# Nanobody variants against a Sphingobium JAB domain-containing protein

Target sequence: MVSPKWSGLGWPESGEHGQIWRMACLDHSWRKSTHEDATTLYFDGDFMPIGSRRFAGKEDGVSPDWSLVMGDMLVFGARFLILQHNHPSGDPSPSMSDIVVTRSLCAMLRPLRLKLIDHVIWAGDRHYSFRANGLM

Starting nanobody: QVQLQESGGGLVQPGGSLRLSCAASGSIASFDSLGWYRQPPGKQREWVATIFDDGLKLYADSVKGRFAISRDNAKNTVYLQMNDLKPEDTAVYYCNARRGRARSWGQGTQVTVSS

Computed backbone of the complex, before any changes:
Amino acid sequence: MVSPKWSGLGWPESGEHGQIWRMACLDHSWRKSTHEDATTLYFDGDFMPIGSRRFAGKEDGVSPDWSLVMGDMLVFGARFLILQHNHPSGDPSPSMSDIVVTRSLCAMLRPLRLKLIDHVIWAGDRHYSFRANGLM
Amino acid sequence: QVQLQESGGGLVQPGGSLRLSCAASGSIASFDSLGWYRQPPGKQREWVATIFDDGLKLYADSVKGRFAISRDNAKNTVYLQMNDLKPEDTAVYYCNARRGRARSWGQGTQVTVSS
């Protein structure tokens, strides 16, 4: 059962904790990289942030290792995660690869009753939320 | 289990500053995350700030720009610098540490912001 904080606050998509995550990550050092880097951020059943992992990528892509992500969720006792990456091009629009990756991760998590809360793409000060745009 | 002890709370006027400390009985270098939570009078405990082992810091929107979390691994201590304090920041502040599924809480320190 999702707690009232989850449903009533719009966390993780638009509530206080989701806003906090986006605001806290306004340090742009990795978002201004010439490489696509990705970060997974993990949350427990009370919506508290409990772990983080960074995946370094290439100029034209990043491929998070899903075995590491699934391992992290087990190790941290996570119920939820947020996936983020940047587009050095300055265009936050998702590629087809971004869409496929996101759907694949959702499909892997669903049988385990774990949830990808959102996938957020950063391009400088602009962003794209998969959940807000109906792609999850 | 690691024990956590908060200190640095007290009475302060609006606009003032306090620095909270959380001393751990063992090494904090191996924790996945260290954080601060608070429980305002008559309200549920709420998240304030977290620092992860990779250095990423997250803040609640209500404290962003006024509070700063940091840690000193050599002293096994995590800090919360609180500036521009407001009456709404009045609460018992709790330190939290997590390693895998294990979690530890301190007993809390009272912060009161009152004119």

The site centred on the target's Met48–Ser52, a loop running into a strand, which met the binder's framework residues Tyr37 and Trp47 and its CDR2 residues Phe52, Asp54 and Leu58. From CDR3, Arg98 and Arg103 formed salt bridges with target Asp44, and Arg101 hydrogen-bonded to the helical backbone at target Leu74 and Val75. Binder Asp32, in CDR1, rested against target Phe76.

All structures and outcomes here were computed by a structure prediction model, not measured. Each variant was built on the baseline, the best design up to that point. Numbering is sequential along each chain, not by an antibody scheme.

## 1. K57I/R103E

Binder Lys57, in CDR2, grazed target Ala24, while Arg103 paired with target Asp44. Following K57I/R103E, the target was predicted to be bound worse than by the baseline, which stayed. Neither new residue kept a steady contact, although binder Arg98 gained a hydrogen bond to the backbone of target Phe76. Replacing a salt bridge with a like charge may have hurt, but the swaps were not separated.

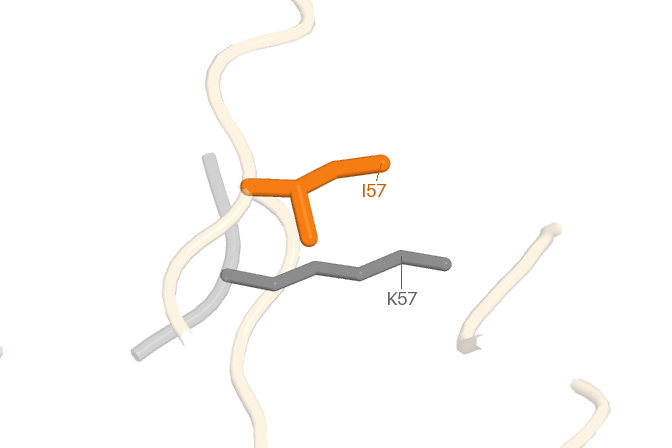
K57I, with no target residue near enough to draw; close-ups show the old side chain in gray, the new in orange and target residues in blue. Throughout, dashed lines are the polar contacts of just the one model drawn; the description keeps to bonds found in a majority of the models.

## 2. L58E

Binder Leu58, in CDR2, lay against target Pro49. The model suggested that L58E greatly hindered recognition of the target, and the swap was dropped. The variant could not be placed reliably, so its contacts were unknown. A carboxylate is costly to strip of water, and a proline ring probably offered little in return.

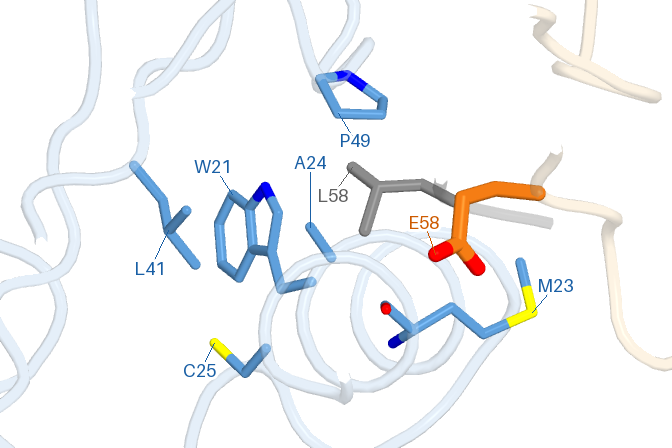
L58E with target Trp21, Met23, Ala24, Cys25, Leu41 and Pro49.

## 3. Y59F/G100P

Binder Tyr59, in CDR2, brushed target Ala24, and Gly100, in CDR3, lightly met target Val75 and Phe76. With Y59F/G100P in place, the binder plausibly bound far worse, by prediction, and the baseline stood. No dependable pose emerged. Proline restricts a backbone that glycine leaves flexible and could have distorted CDR3, though a cost from losing the tyrosine hydroxyl was not excluded.

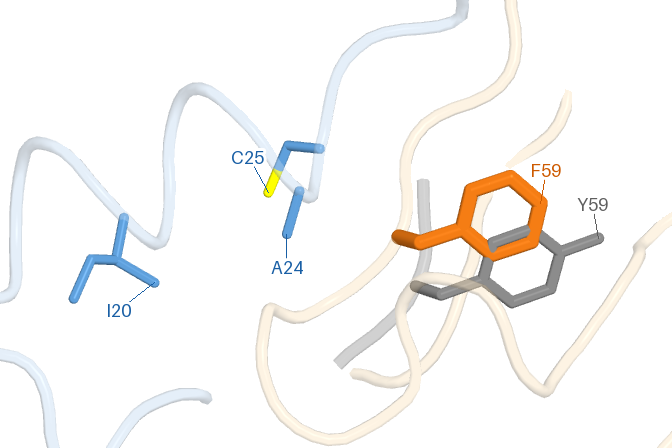
Y59F with target Ile20, Ala24 and Cys25.

## 4. L58G

This swap removed the binder's Leu58 side chain, which had covered target Pro49. Predicted binding after L58G was much weaker, and leucine was retained. The model found no convincing arrangement of the complex. Since glycine adds no charge, the loss of nonpolar packing, perhaps with a looser backbone, seemed enough to do the damage.

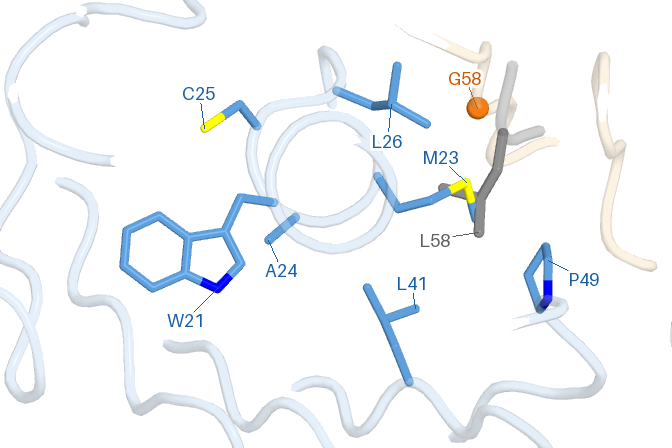
L58G with target Trp21, Met23, Ala24, Cys25, Leu26, Leu41 and Pro49.

## 5. T50I/Y59T

In the binder's CDR2, Thr50 just reached target Pro49 and Tyr59 just reached Ala24. In predicted binding, T50I/Y59T left the binder about on par with the baseline, and it was not adopted.

The pose shifted, with Ile50 settling against Pro49 and Thr59 skimming target Leu26. Binder Asp54, Leu56 and Lys64 gained packing with target Ser52, Asp27 and Leu26, respectively, while binder Trp47 lost target Ile20. The gains and losses may have cancelled.

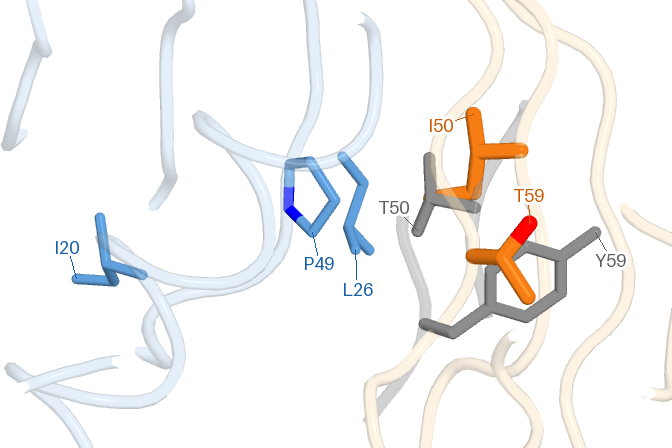
T50I/Y59T with target Ile20, Leu26 and Pro49.

## 6. S33E/G100R

Binder Ser33, in CDR1, made marginal contact with target Pro49 and Ile50, as Gly100 did with Val75 and Phe76. Following S33E/G100R, the target was expected to be bound far worse, so neither swap was kept. The binder's position was left uncertain. Both swaps put long, charged side chains beside nonpolar surface, and either could have crowded the interface.

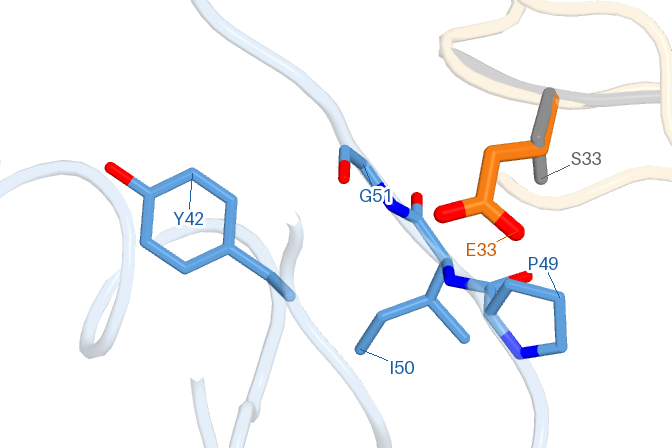
S33E, laid onto the earlier design's pose, with target Tyr42, Pro49, Ile50 and Gly51.

## 7. F31L/L56I

Binder Phe31, in CDR1, had no steady target contact, and Leu56, in CDR2, only grazed target Cys25 and Ser52. The model suggested that F31L/L56I enhanced recognition, and this variant became the baseline. Leu31 also stayed clear of the target, whereas Ile56 packed against target Thr39. Isoleucine's branching near the backbone may have suited that strand, but an indirect contribution from F31L remained possible.

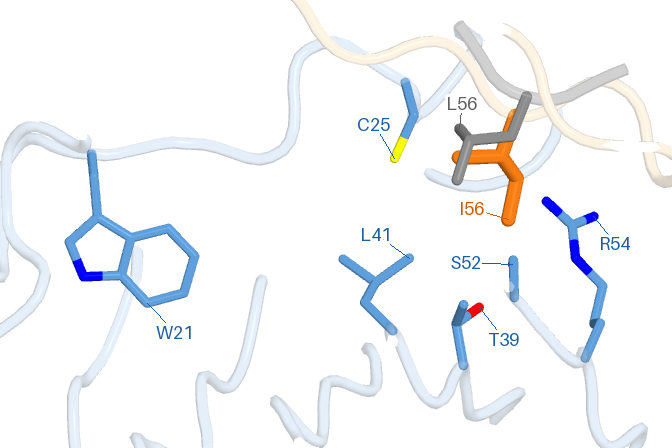
L56I with target Trp21, Cys25, Thr39, Leu41, Ser52 and Arg54.

## 8. R103N

In this baseline, binder Arg103 made only slight contact with target Asp44. With R103N in place, modelled binding was about the same, and the baseline was unchanged. Asn103 had no lasting contact, but the pose moved so that binder Arg98 gained a salt bridge with Asp44 and Thr50 packed against target Pro49. Arg98 apparently sufficed as the acid's partner.

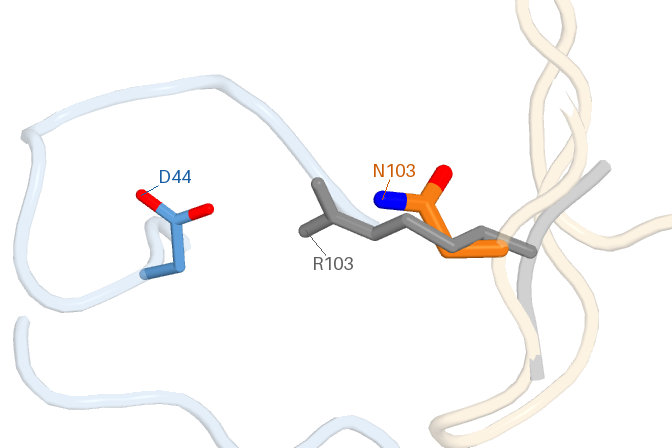
R103N with target Asp44.

## 9. L58W

Binder Leu58, still against target Pro49, was exchanged for a large aromatic residue. Computed binding after L58W was much weaker, and the swap was discarded. No trustworthy pose was obtained. Taken with glutamate and glycine, this suggested that the position needed the right size as well as nonpolar character, the indole probably being too bulky.

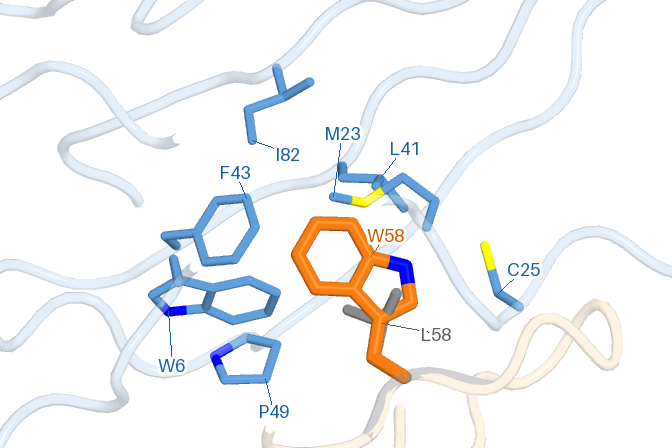
L58W, laid onto the earlier design's pose, with target Trp6, Met23, Cys25, Leu41, Phe43, Pro49 and Ile82.

## 10. D32M/T50V

Binder Asp32 rested on target Phe76, and Thr50 sat at the edge of target Pro49. In expected binding, D32M/T50V made the binder far inferior to the baseline, which remained. Met32 still met Phe76 and Val50 packed against Pro49, but binder Ile56 lost target Thr39. These contacts did not explain so large a drop. Isoleucine at 50 had been tolerated in variant 5, which cast some suspicion on D32M without isolating it.

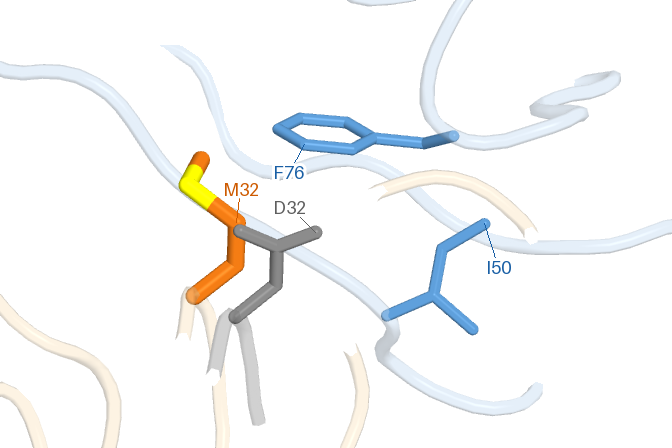
D32M with target Ile50 and Phe76.

## 11. S33A

Binder Ser33 lightly touched target Ile50. Following S33A, the target was predicted to be bound better, and the swap joined the baseline. Ala33 made the same faint contact, so the contacts did not account for the gain. Removing a hydroxyl beside a nonpolar side chain may have helped, which would also fit the poor showing of the variant carrying Glu33.

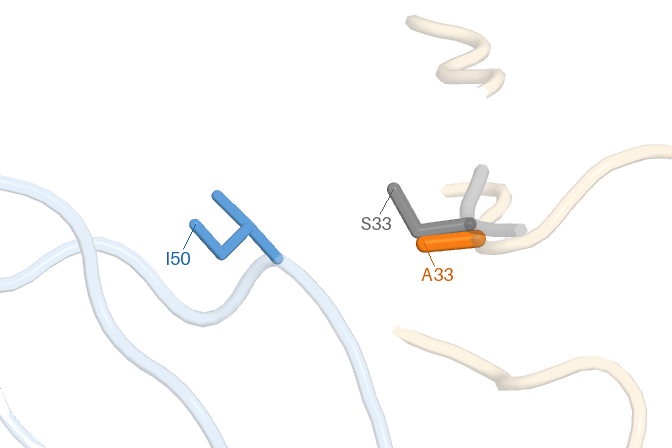
S33A with target Ile50.

## 12. D54T

Binder Asp54, in CDR2, hydrogen-bonded to target Ser52 and lay against target Arg54. The model suggested that D54T improved recognition, and it was carried forward. Thr54 kept the hydrogen bond and packed against target Ser52 and Arg53 instead of Arg54. Its hydroxyl and methyl group probably fitted this strand more closely, and a negative charge appeared unnecessary despite the nearby arginines.

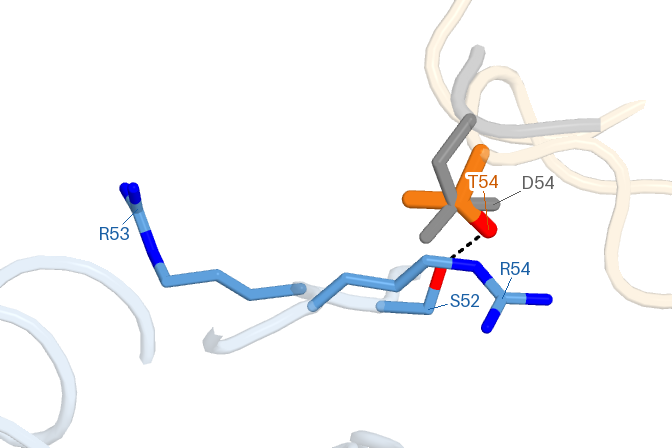
D54T with target Ser52, Arg53 and Arg54.

## 13. L58T

Binder Leu58 now packed against both Ala24 and Pro49 of the target. With L58T in place, the binder was predicted to bind worse, and leucine stayed. Thr58 only skimmed those residues, while binder Tyr37 lost its packing with target Met48 and Thr50 lost its packing with Pro49. The shorter, more polar side chain likely underfilled the space and loosened its neighbours.

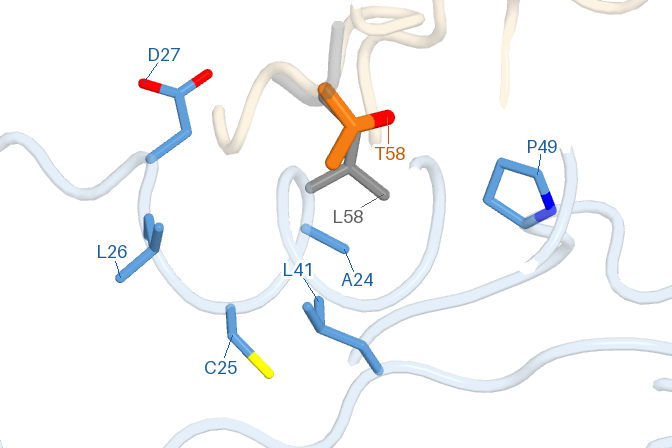
L58T with target Ala24, Cys25, Leu26, Asp27, Leu41 and Pro49.

## 14. A29S/Y59H

Binder Ala29, in CDR1, had no steady target contact, and Tyr59 brushed target Met23. Modelled binding after A29S/Y59H was about the same, so the baseline was kept. Ser29 stayed off the target, while His59 hydrogen-bonded to target Asp27 through both backbone and side chain. Such bonds may have done little more than replace bonds to water.

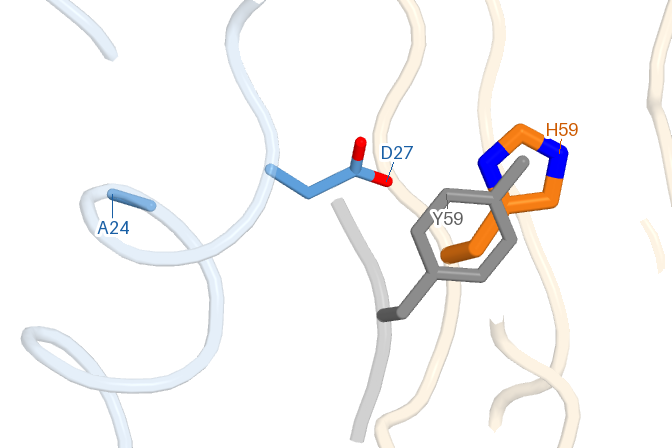
Y59H with target Ala24 and Asp27.

## 15. L58K

Binder Leu58, against target Ala24 and Pro49, was replaced with lysine. In predicted binding, L58K made the binder far inferior to the baseline, and it was not retained.

Lys58 hydrogen-bonded to the Ala24 backbone and packed against target Ala24 and Leu41, and binder Arg103 regained its salt bridge with target Asp44. However, both Lys58 and binder Thr50 now lacked packing with Pro49. The new polar bonds presumably could not repay that loss and the cost of a charge in nonpolar surroundings.

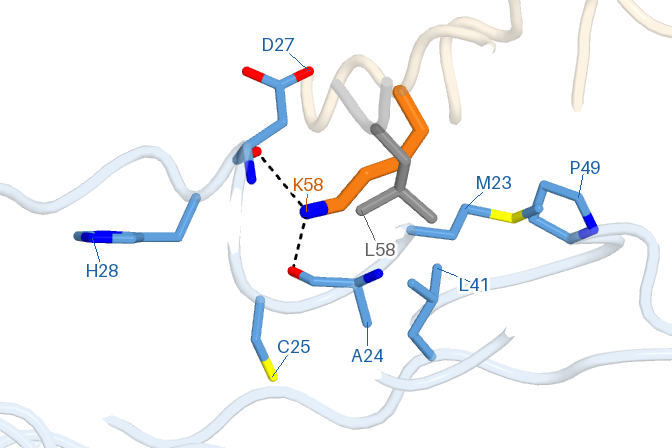
L58K with target Met23, Ala24, Cys25, Asp27, His28, Leu41 and Pro49.

## The best design and what the predictions favored

The best design was variant 12, carrying F31L/S33A/D54T/L56I. It was predicted to bind far better than the starting nanobody, and its interface was modelled with confidence.

Final sequence: QVQLQESGGGLVQPGGSLRLSCAASGSIASLDALGWYRQPPGKQREWVATIFDTGIKLYADSVKGRFAISRDNAKNTVYLQMNDLKPEDTAVYYCNARRGRARSWGQGTQVTVSS

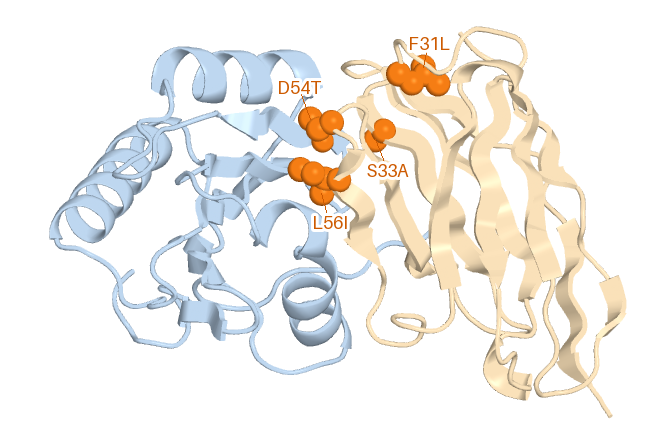
The final complex, with the target in pale blue, the binder in pale orange and the side chains that differ from the start as orange spheres.

The predictions favored nonpolar cover for target Pro49, supplied by binder Trp47, Thr50, Phe52 and Leu58, with Tyr37 and Trp47 on the adjacent Met48. Position 58 called for a medium-sized aliphatic side chain, as every replacement for leucine fared worse.

Along the target's strands, they favored a small, neutral hydrogen-bonding residue at binder position 54, facing Ser52. Isoleucine at 56 lay against target Asp27, Thr39, Leu41 and Arg54, though it was only tested together with Leu31. Beside target Ile50, small, nonpolar alanine was preferred at binder position 33.

Binder Arg98 paired with target Asp44, Arg101 bonded to the backbone of target Leu74, and Asp32 met target Phe76. Positions 59 and 103 accepted some neutral replacements without benefit.

The predictions argued most clearly against charge, extra bulk or a shortened side chain at 58. On evidence from paired swaps only, they also argued against replacing Gly100 or Asp32 and against glutamate at 33 or 103.